# Designing a minibinder against a Bacteroidota transferase

The target is a transferase from Bacteroidota, possibly a single domain of the full protein.

Target sequence: MKEIYALGVGHNTPVFIDLAESCGYKIAGLYHYNSERTNEFDHGFKILGSFDDLFDEDNSLTDKNFLLTMGNNEIRKTLTHKIVQKGGKVPTIIHPSAIISRFAKISNTGVYISAFSHIQADTIIDEGVIILSGVNISHTNHIHPYCFIAGGATIGAYTELEDEVFVGQGALTISGKVSKIGRKAYIGARSLVTKSINPNSIVKGSPAKTISCNNMNL

Its binding site consists mostly of loops. Phe166, Tyr186, Ile202 and Ile211 offer nonpolar surface near Lys184 and Lys204, while another stretch includes His11, Tyr33, Asn72, Glu74 and Ile75.

The binder is a helical protein of 88 residues, and every mutation is made in it.

Starting design: SRSAELAERLLKAKSRSEIKSVAAEILEEAKKRGEEVIYDLLAEVPPEDEAFNNLMKTLLSFNDRYGGFDDVDDEELEMAIEEYEKSR

Predicted structure:
Amino acid sequence: MKEIYALGVGHNTPVFIDLAESCGYKIAGLYHYNSERTNEFDHGFKILGSFDDLFDEDNSLTDKNFLLTMGNNEIRKTLTHKIVQKGGKVPTIIHPSAIISRFAKISNTGVYISAFSHIQADTIIDEGVIILSGVNISHTNHIHPYCFIAGGATIGAYTELEDEVFVGQGALTISGKVSKIGRKAYIGARSLVTKSINPNSIVKGSPAKTISCNNMNL
Amino acid sequence: SRSAELAERLLKAKSRSEIKSVAAEILEEAKKRGEEVIYDLLAEVPPEDEAFNNLMKTLLSFNDRYGGFDDVDDEELEMAIEEYEKSR
């Protein structure tokens, strides 16, 4: 049984623990962002220390596996890079019920693919991407590092999602009409995206519209 | 307006304690009135204010990932507030 340590003690931590356990991992312990809960238990797992304890100069991470249990893209990116820099691993974890095309290419680092998701042909999934349950990723997509795709979303074909894009629950992007979703773009839940989205943009609705600033003097 | 007031208070907040207090008010309002509270705040501040935008995206994401504003991840919230403070 492969051991894995979890970073994070939040409401969603058990969801990622379930995913890791579905692939035969045993949770060896948890790490919390500060020291306030050290030695407490959460869902029966011991909180071994803080992130500072984990990344202490004297603490070797070599040959250890780590599970990141937070949804924030930039936080996962930072923690993954720190773990890898100290010799640790953040293994890709794919639920056994996910359907992955043999023509897809999926990074071995930090990709989480939850139950009943489908990754179709010629799609490339880069490191740190989270794909929650019931997501359909069509063919010929490139999903750049540390994107988050929430449950029930559908990504159409021929689409490039740049780094750290967030796709909300049940959102839909239209094949052929959406070619690029810019870096750090935010797509609100259940949005219908019918055209490419600029970097850092926040869109919502059906059809999706960019949020505009109303106050010119703030 | 309430949104303009909250946005101004957040932009003027200097300490982590102040930022956290305003974020808690925003989340409590969103819990009662829904995600439109966050979208209204986004409309009050230029999108070029990346720190403000990133914090609002974090708050909004609690609604758009799972169980709405009743399912706030306190750990992620605290880390996001810390990042906002550093970026100011």

All structures and outcomes here are computed, and none is measured. Each mutant is built from, and compared with, the best design so far, called the working design.

## 1. Positions 43 and 58

Lysine in place of Ala43, with aspartate in place of Thr58, pushes predicted binding upward. Lys43, in helix 3, loses alanine's backbone hydrogen bond to target Asn214, while Asp58, in helix 4, keeps threonine's bond to target Asn72. Elsewhere, binder Asp64 gains a salt bridge to target Lys204, and binder Lys57 bonds to the backbone of target Asn200. Neither mutation can be credited alone, and both enter the working design.

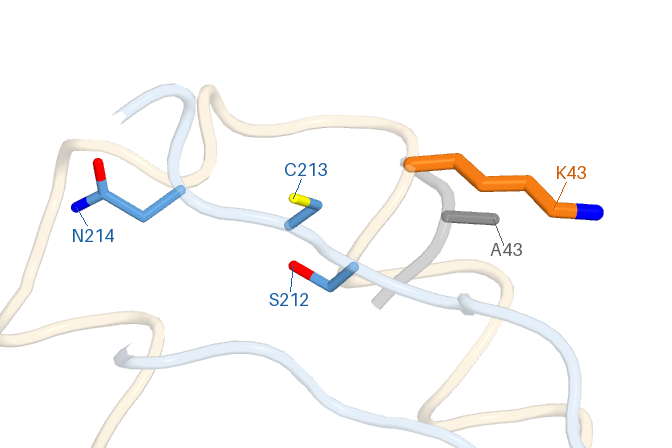
Lysine in place of Ala43 beside target Ser212, Cys213 and Asn214, with the old side chain gray, the new one orange and target residues blue. Each close-up shows one of several predicted models, with close polar atoms joined by dashes; the text goes by what most predictions agree on, which may be fewer bonds.

## 2. Position 75

Aspartate in place of Glu75 is expected to leave the complex about as stable as before. The shorter acid in helix 5 gives up packing against target Gly8, Val9 and His32, but still touches Tyr33 and hydrogen-bonds to His32 and the Val9 backbone. Those polar contacts may matter more than chain length. Glu75 stays.

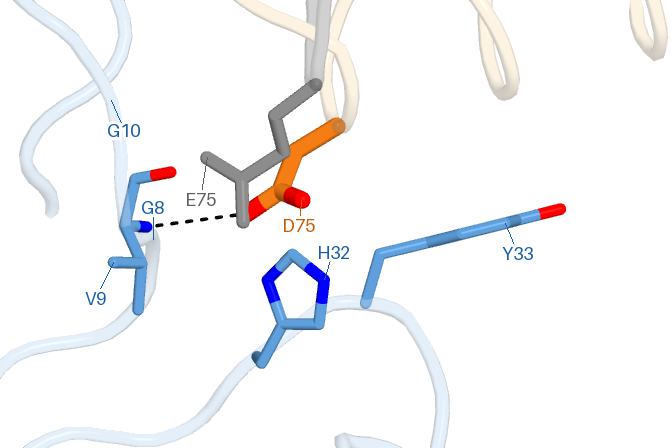
Aspartate in place of Glu75 among target Gly8, Val9, His32 and Tyr33.

## 3. Position 57

With tyrosine in place of Lys57, the modelled grip on the target loosens sharply. Lysine lies against target Tyr186 and Ile202 and bonds to the backbones of Lys184 and Asn200. Tyrosine retains only the Ile202 and Asn200 contacts, suggesting that a rigid ring fits less well than a slender, flexible chain. Lys57 stays.

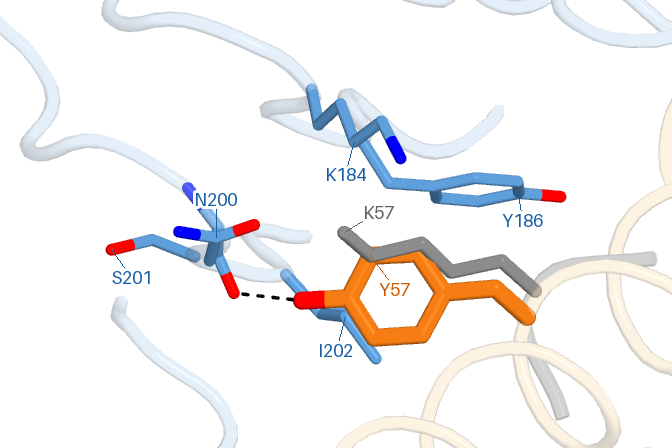
Tyrosine in place of Lys57 near target Lys184, Tyr186, Asn200 and Ile202.

## 4. Positions 41, 80 and 81

Isoleucine in place of Leu41, glutamine in place of Ala80 and valine in place of Ile81 together give a predicted improvement. None of the old residues touches the target steadily, and of the new ones only Gln80 brushes it, at Asn72 and Ile75. In helix 5, however, binder Glu76 gains contacts with target Asn72, and binder Met79 with target Phe51. The benefit may therefore come indirectly, from a better-seated helix. All three mutations are carried forward.

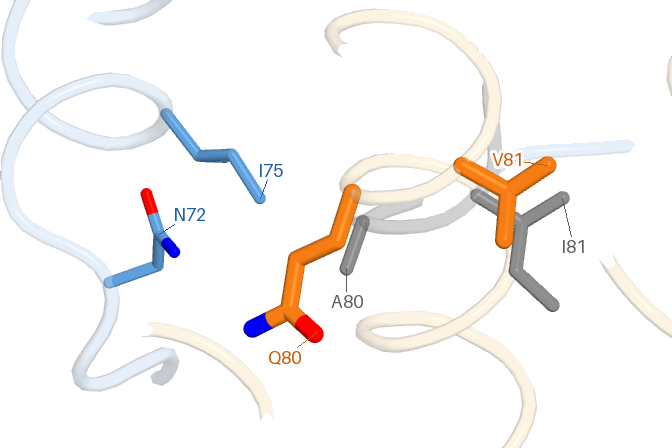
Glutamine in place of Ala80 and valine in place of Ile81, with target Asn72 and Ile75.

## 5. Positions 44, 57 and 75

For glutamine in place of Glu44 and arginine in place of both Lys57 and Glu75, predicted binding is far down. Gln44 loses a faint contact with target Asn215. Arg57 keeps lysine's contacts but brings its positive charge close to target Lys184. Arg75 loses glutamate's hold on target Gly8, Val9 and His32, and the whole binder shifts. Either arginine could be responsible, and the mutant is set aside.

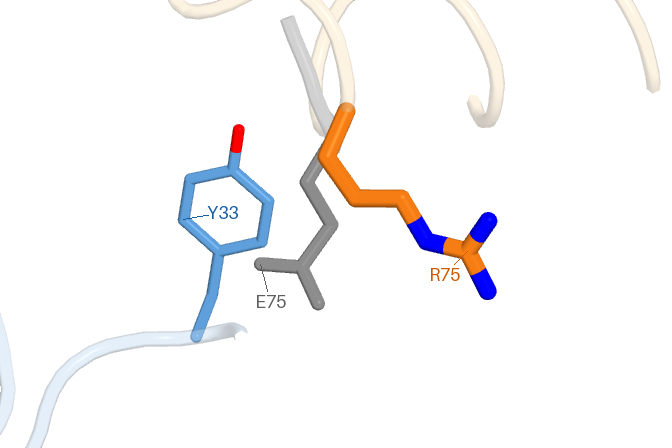
Arginine in place of Glu75 beside target Tyr33, with the old binder laid onto the new pose.

## 6. Positions 39, 47 and 76

Phenylalanine in place of Tyr39, serine in place of Pro47 and aspartate in place of Glu76 drive predicted binding steeply downward. Phe39 keeps tyrosine's packing on target Lys204 and Ile211 and adds Tyr186, Gly188 and Ile202. Ser47 adds a bond to the backbone of target Cys213. Asp76, however, no longer reaches target Asn72. That loss, or a loop loosened by removing proline, may outweigh the new contacts. The working design stands.

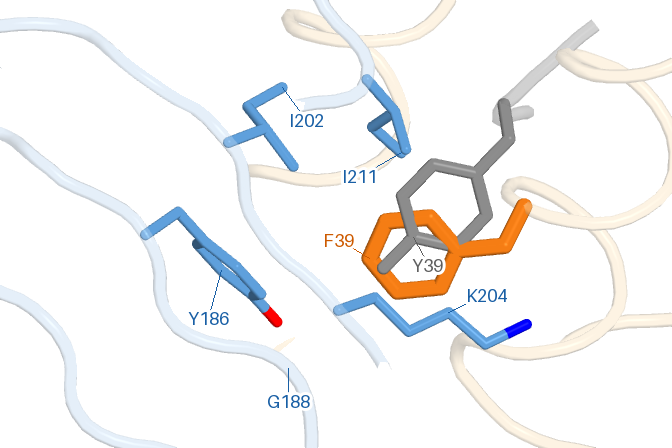
Phenylalanine in place of Tyr39 among target Tyr186, Gly188, Ile202, Lys204 and Ile211.

## 7. Positions 50 and 74

Serine in place of Glu50, with alanine in place of Asp74, is expected to weaken the complex. Position 50 loses a glancing contact with target Asn200, and binder position 74 has no steady contact in either form. Neighboring binder Asp73 comes away from target His11, but these small changes do not clearly explain the result. Neither mutation is kept.

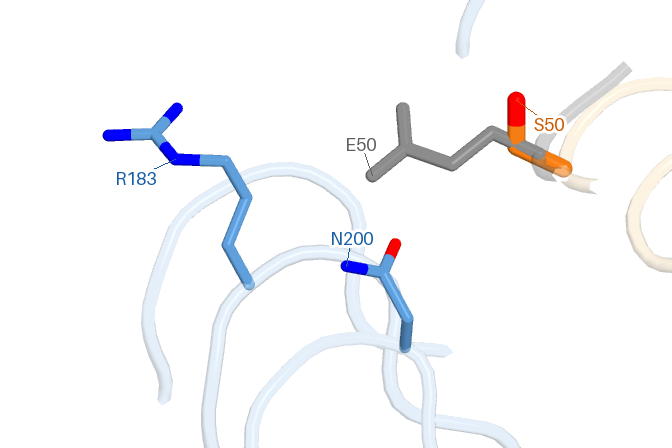
Serine in place of Glu50 near target Arg183 and Asn200.

## 8. Positions 54, 57 and 78

With threonine in place of Asn54, arginine in place of Lys57 and methionine in place of Glu78, the predicted grip loosens. Thr54 loses a light touch on target Lys184, and Met78 rests on target Tyr33 as glutamate does. Arg57 preserves lysine's backbone bonds but trades packing on target Tyr186 for Asn200. Arginine may be an imperfect substitute here, though this mutant cannot isolate it. The working design stands.

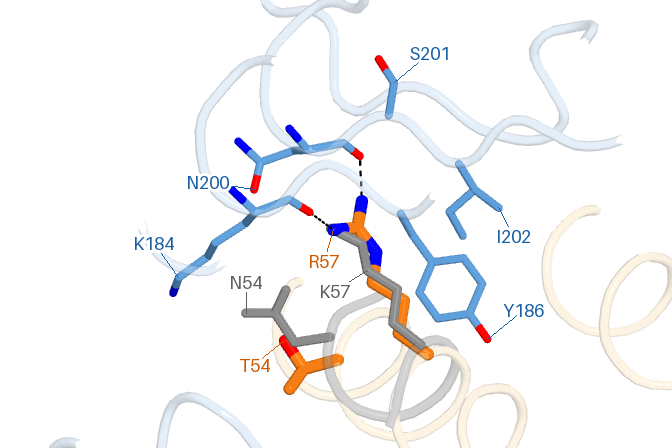
Arginine in place of Lys57 and threonine in place of Asn54, near target Lys184, Tyr186, Asn200 and Ile202.

## 9. Positions 39, 64 and 78

Aspartate in place of Tyr39, glutamate in place of Asp64 and valine in place of Glu78 give a large predicted regression. Asp39 gains a salt bridge to target Lys204, and Val78 still meets target Tyr33. The longer Glu64 keeps a hydrogen bond to target Tyr186 but stops packing against that ring and Gly188, while binder Ser61 loses its backbone bond to Tyr186. A poorer fit there, or the missing ring at 39, could be costly. The mutant is dropped.

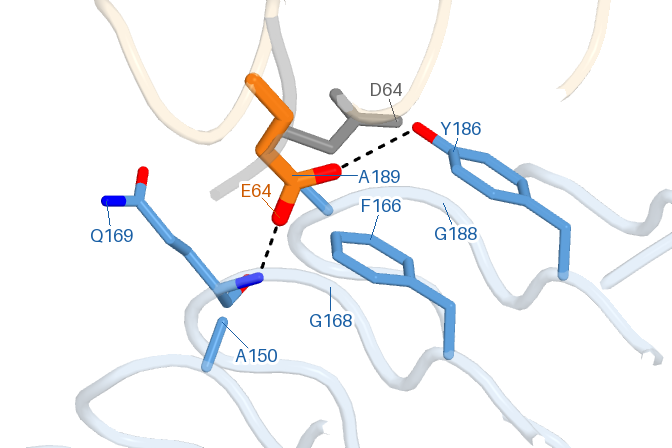
Glutamate in place of Asp64 among target Phe166, Gln169, Tyr186, Gly188 and Ala189.

## 10. Positions 78 and 80

For glycine in place of Glu78 and asparagine in place of Gln80, computed binding is down. Asn80 gains a hydrogen bond to target Asn72, but binder Glu76 stops packing there, and Gly78 only grazes target Tyr33. Glycine also tends to destabilize helices, which may add to the cost. Neither mutation is kept.

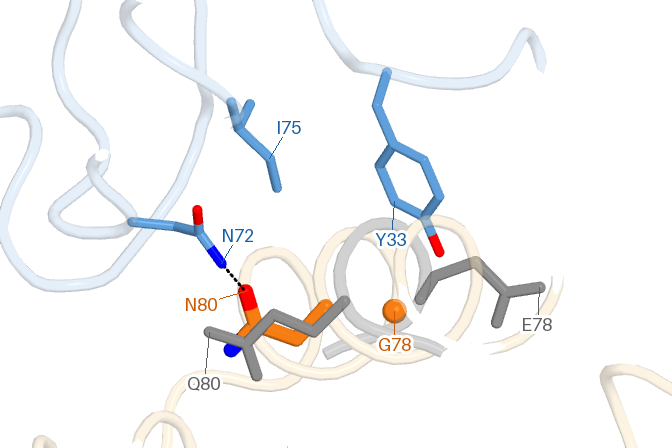
Asparagine in place of Gln80 and glycine in place of Glu78, with target Tyr33, Asn72 and Ile75.

## 11. Positions 44, 54 and 83

Glutamine in place of Glu44 and aspartate in place of both Asn54 and Glu83 hardly move predicted binding. Position 44 remains at the fringe of the interface. Asp54 forms a salt bridge with target Lys184 but approaches the negative target Glu74, just as Asp83 sheds glutamate's closeness to that same residue. These effects may cancel, and the working design is unchanged.

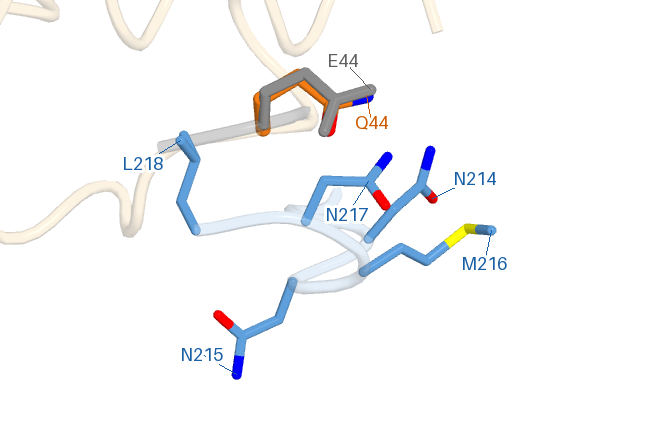
Glutamine in place of Glu44 near target Asn214, Asn215 and Leu218.

## 12. Positions 57, 64 and 65

Glutamine in place of Lys57, valine in place of Asp64 and tryptophan in place of Arg65 are expected to weaken the complex greatly. Gln57 loses the bond to target Asn200, and Val64 loses those to target Tyr186 and Gln169. Trp65 spreads onto target Asn12, Phe16 and Met70 but leaves Phe166. The added aromatic surface apparently cannot rescue this combination, which is discarded.

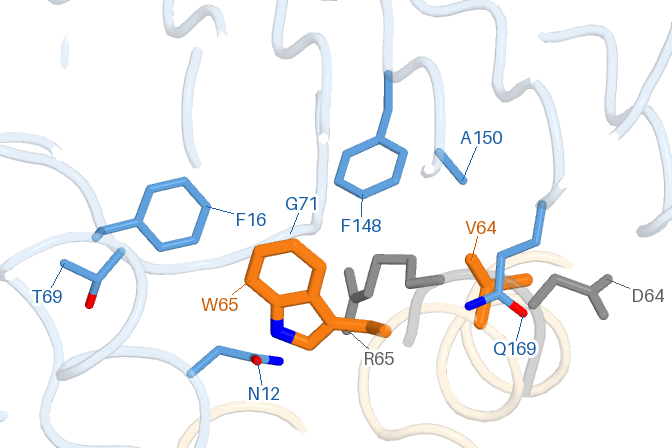
Tryptophan in place of Arg65 and valine in place of Asp64, among target Asn12, Phe16, Phe148 and Gln169.

## 13. Position 64

With leucine in place of Asp64, the modelled grip loosens markedly. Aspartate nestles against target Phe166, Tyr186, Gly188 and Ala189 and hydrogen-bonds to Tyr186 and Gln169. Leucine keeps only a backbone bond to Gln169, and binder Ser61 again loses its bond to Tyr186. Together with the glutamate and valine mutants, this suggests that the spot needs a side chain both short and polar. Asp64 stays.

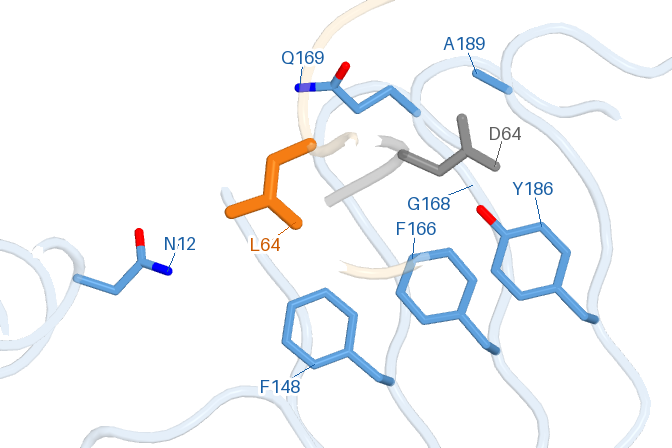
Leucine in place of Asp64 near target Phe166, Gln169, Tyr186 and Ala189.

## 14. Positions 61 and 66

Valine in place of Ser61, with glutamate in place of Tyr66, gives a severe predicted regression. Val61 still touches target Phe166 but lacks the backbone bond to Tyr186. In the following loop, Tyr66 covers target Asn12, Leu132 and Phe148 and bonds to Gln169, whereas Glu66 merely skims Gln169. A charged group probably suits this largely nonpolar patch poorly, though either mutation may contribute. Both are rejected.

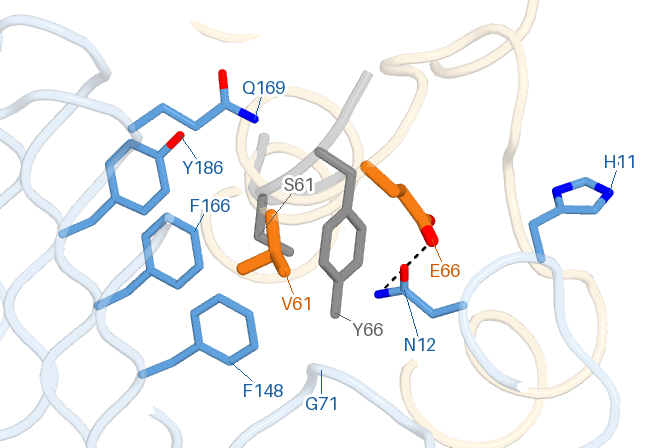
Glutamate in place of Tyr66 and valine in place of Ser61, with target Asn12, Phe148, Phe166, Gln169 and Tyr186.

## 15. Position 70

For phenylalanine in place of Asp70, predicted binding is essentially flat. This loop aspartate only brushes target His11, and the ring finds no steady partner, so its hydrophobic surface presumably goes unused. Asp70 stays.

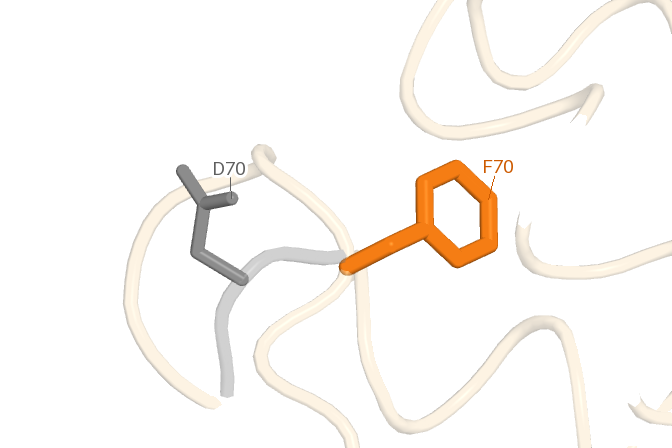
Phenylalanine in place of Asp70, with the old binder laid onto the new pose and no target residue near enough to draw.

## 16. Position 83

Methionine in place of Glu83 raises predicted binding. The helix 5 glutamate sits near the like charge of target Glu74, whereas neutral methionine packs against both Glu74 and Ile75. The gain plausibly comes from replacing repulsion with nonpolar contact, and the mutation is kept.

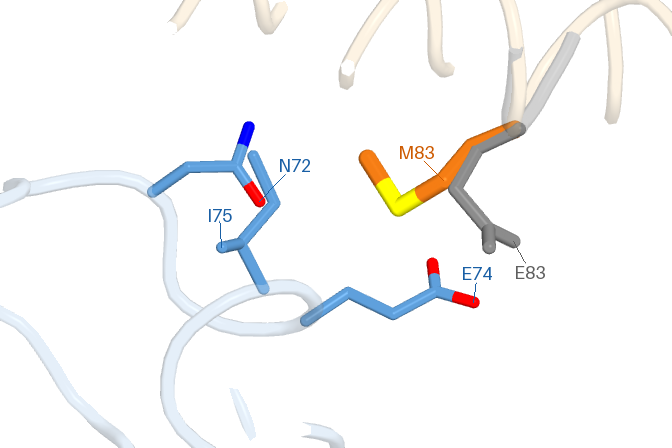
Methionine in place of Glu83 beside target Asn72, Glu74 and Ile75.

## What the target wants from a binder

The best design overall is mutant 16, which carries Ile41, Lys43, Asp58, Gln80, Val81 and Met83. It is predicted to bind far better than the starting design, with a confidently modelled interface.

Final design: SRSAELAERLLKAKSRSEIKSVAAEILEEAKKRGEEVIYDILKEVPPEDEAFNNLMKDLLSFNDRYGGFDDVDDEELEMQVEMYEKSR

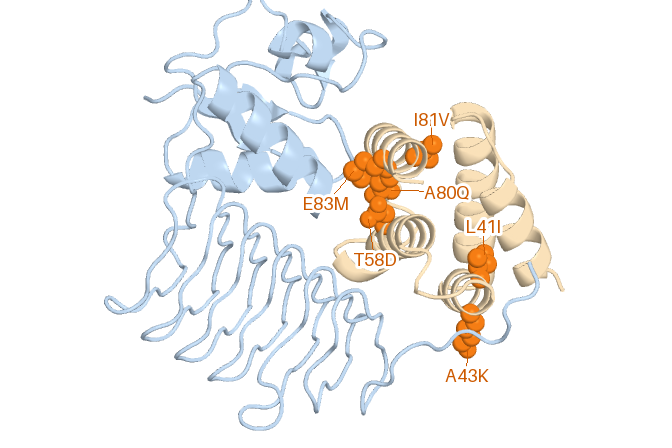
The whole final complex, with the target pale blue, the binder pale orange and side chains that differ from the start as orange spheres.

The predictions favor anchoring helix 4 around target Tyr186, with slender, positive lysine at binder position 57 and short, polar aspartate at 64. Single mutations support both choices. Evidence from combined mutants also favors keeping binder Ser61, Arg65 and Tyr66 against the surface around target Phe148 and Phe166, and binder Tyr39 against target Lys204 and Ile211.

Along helix 5, the predictions favor an acid of either length at 75, a glutamate at 76 that reaches target Asn72, and methionines at 79 and 83 against target Ile75.

They argue against a ring at 57, a hydrophobic or longer side chain at 64, and a negative charge close to target Glu74, and they show no benefit from a ring at 70. Extra contacts alone are a poor guide, since several mutants gain them while disturbing the bonds around target Tyr186, and all of those are predicted to bind less well.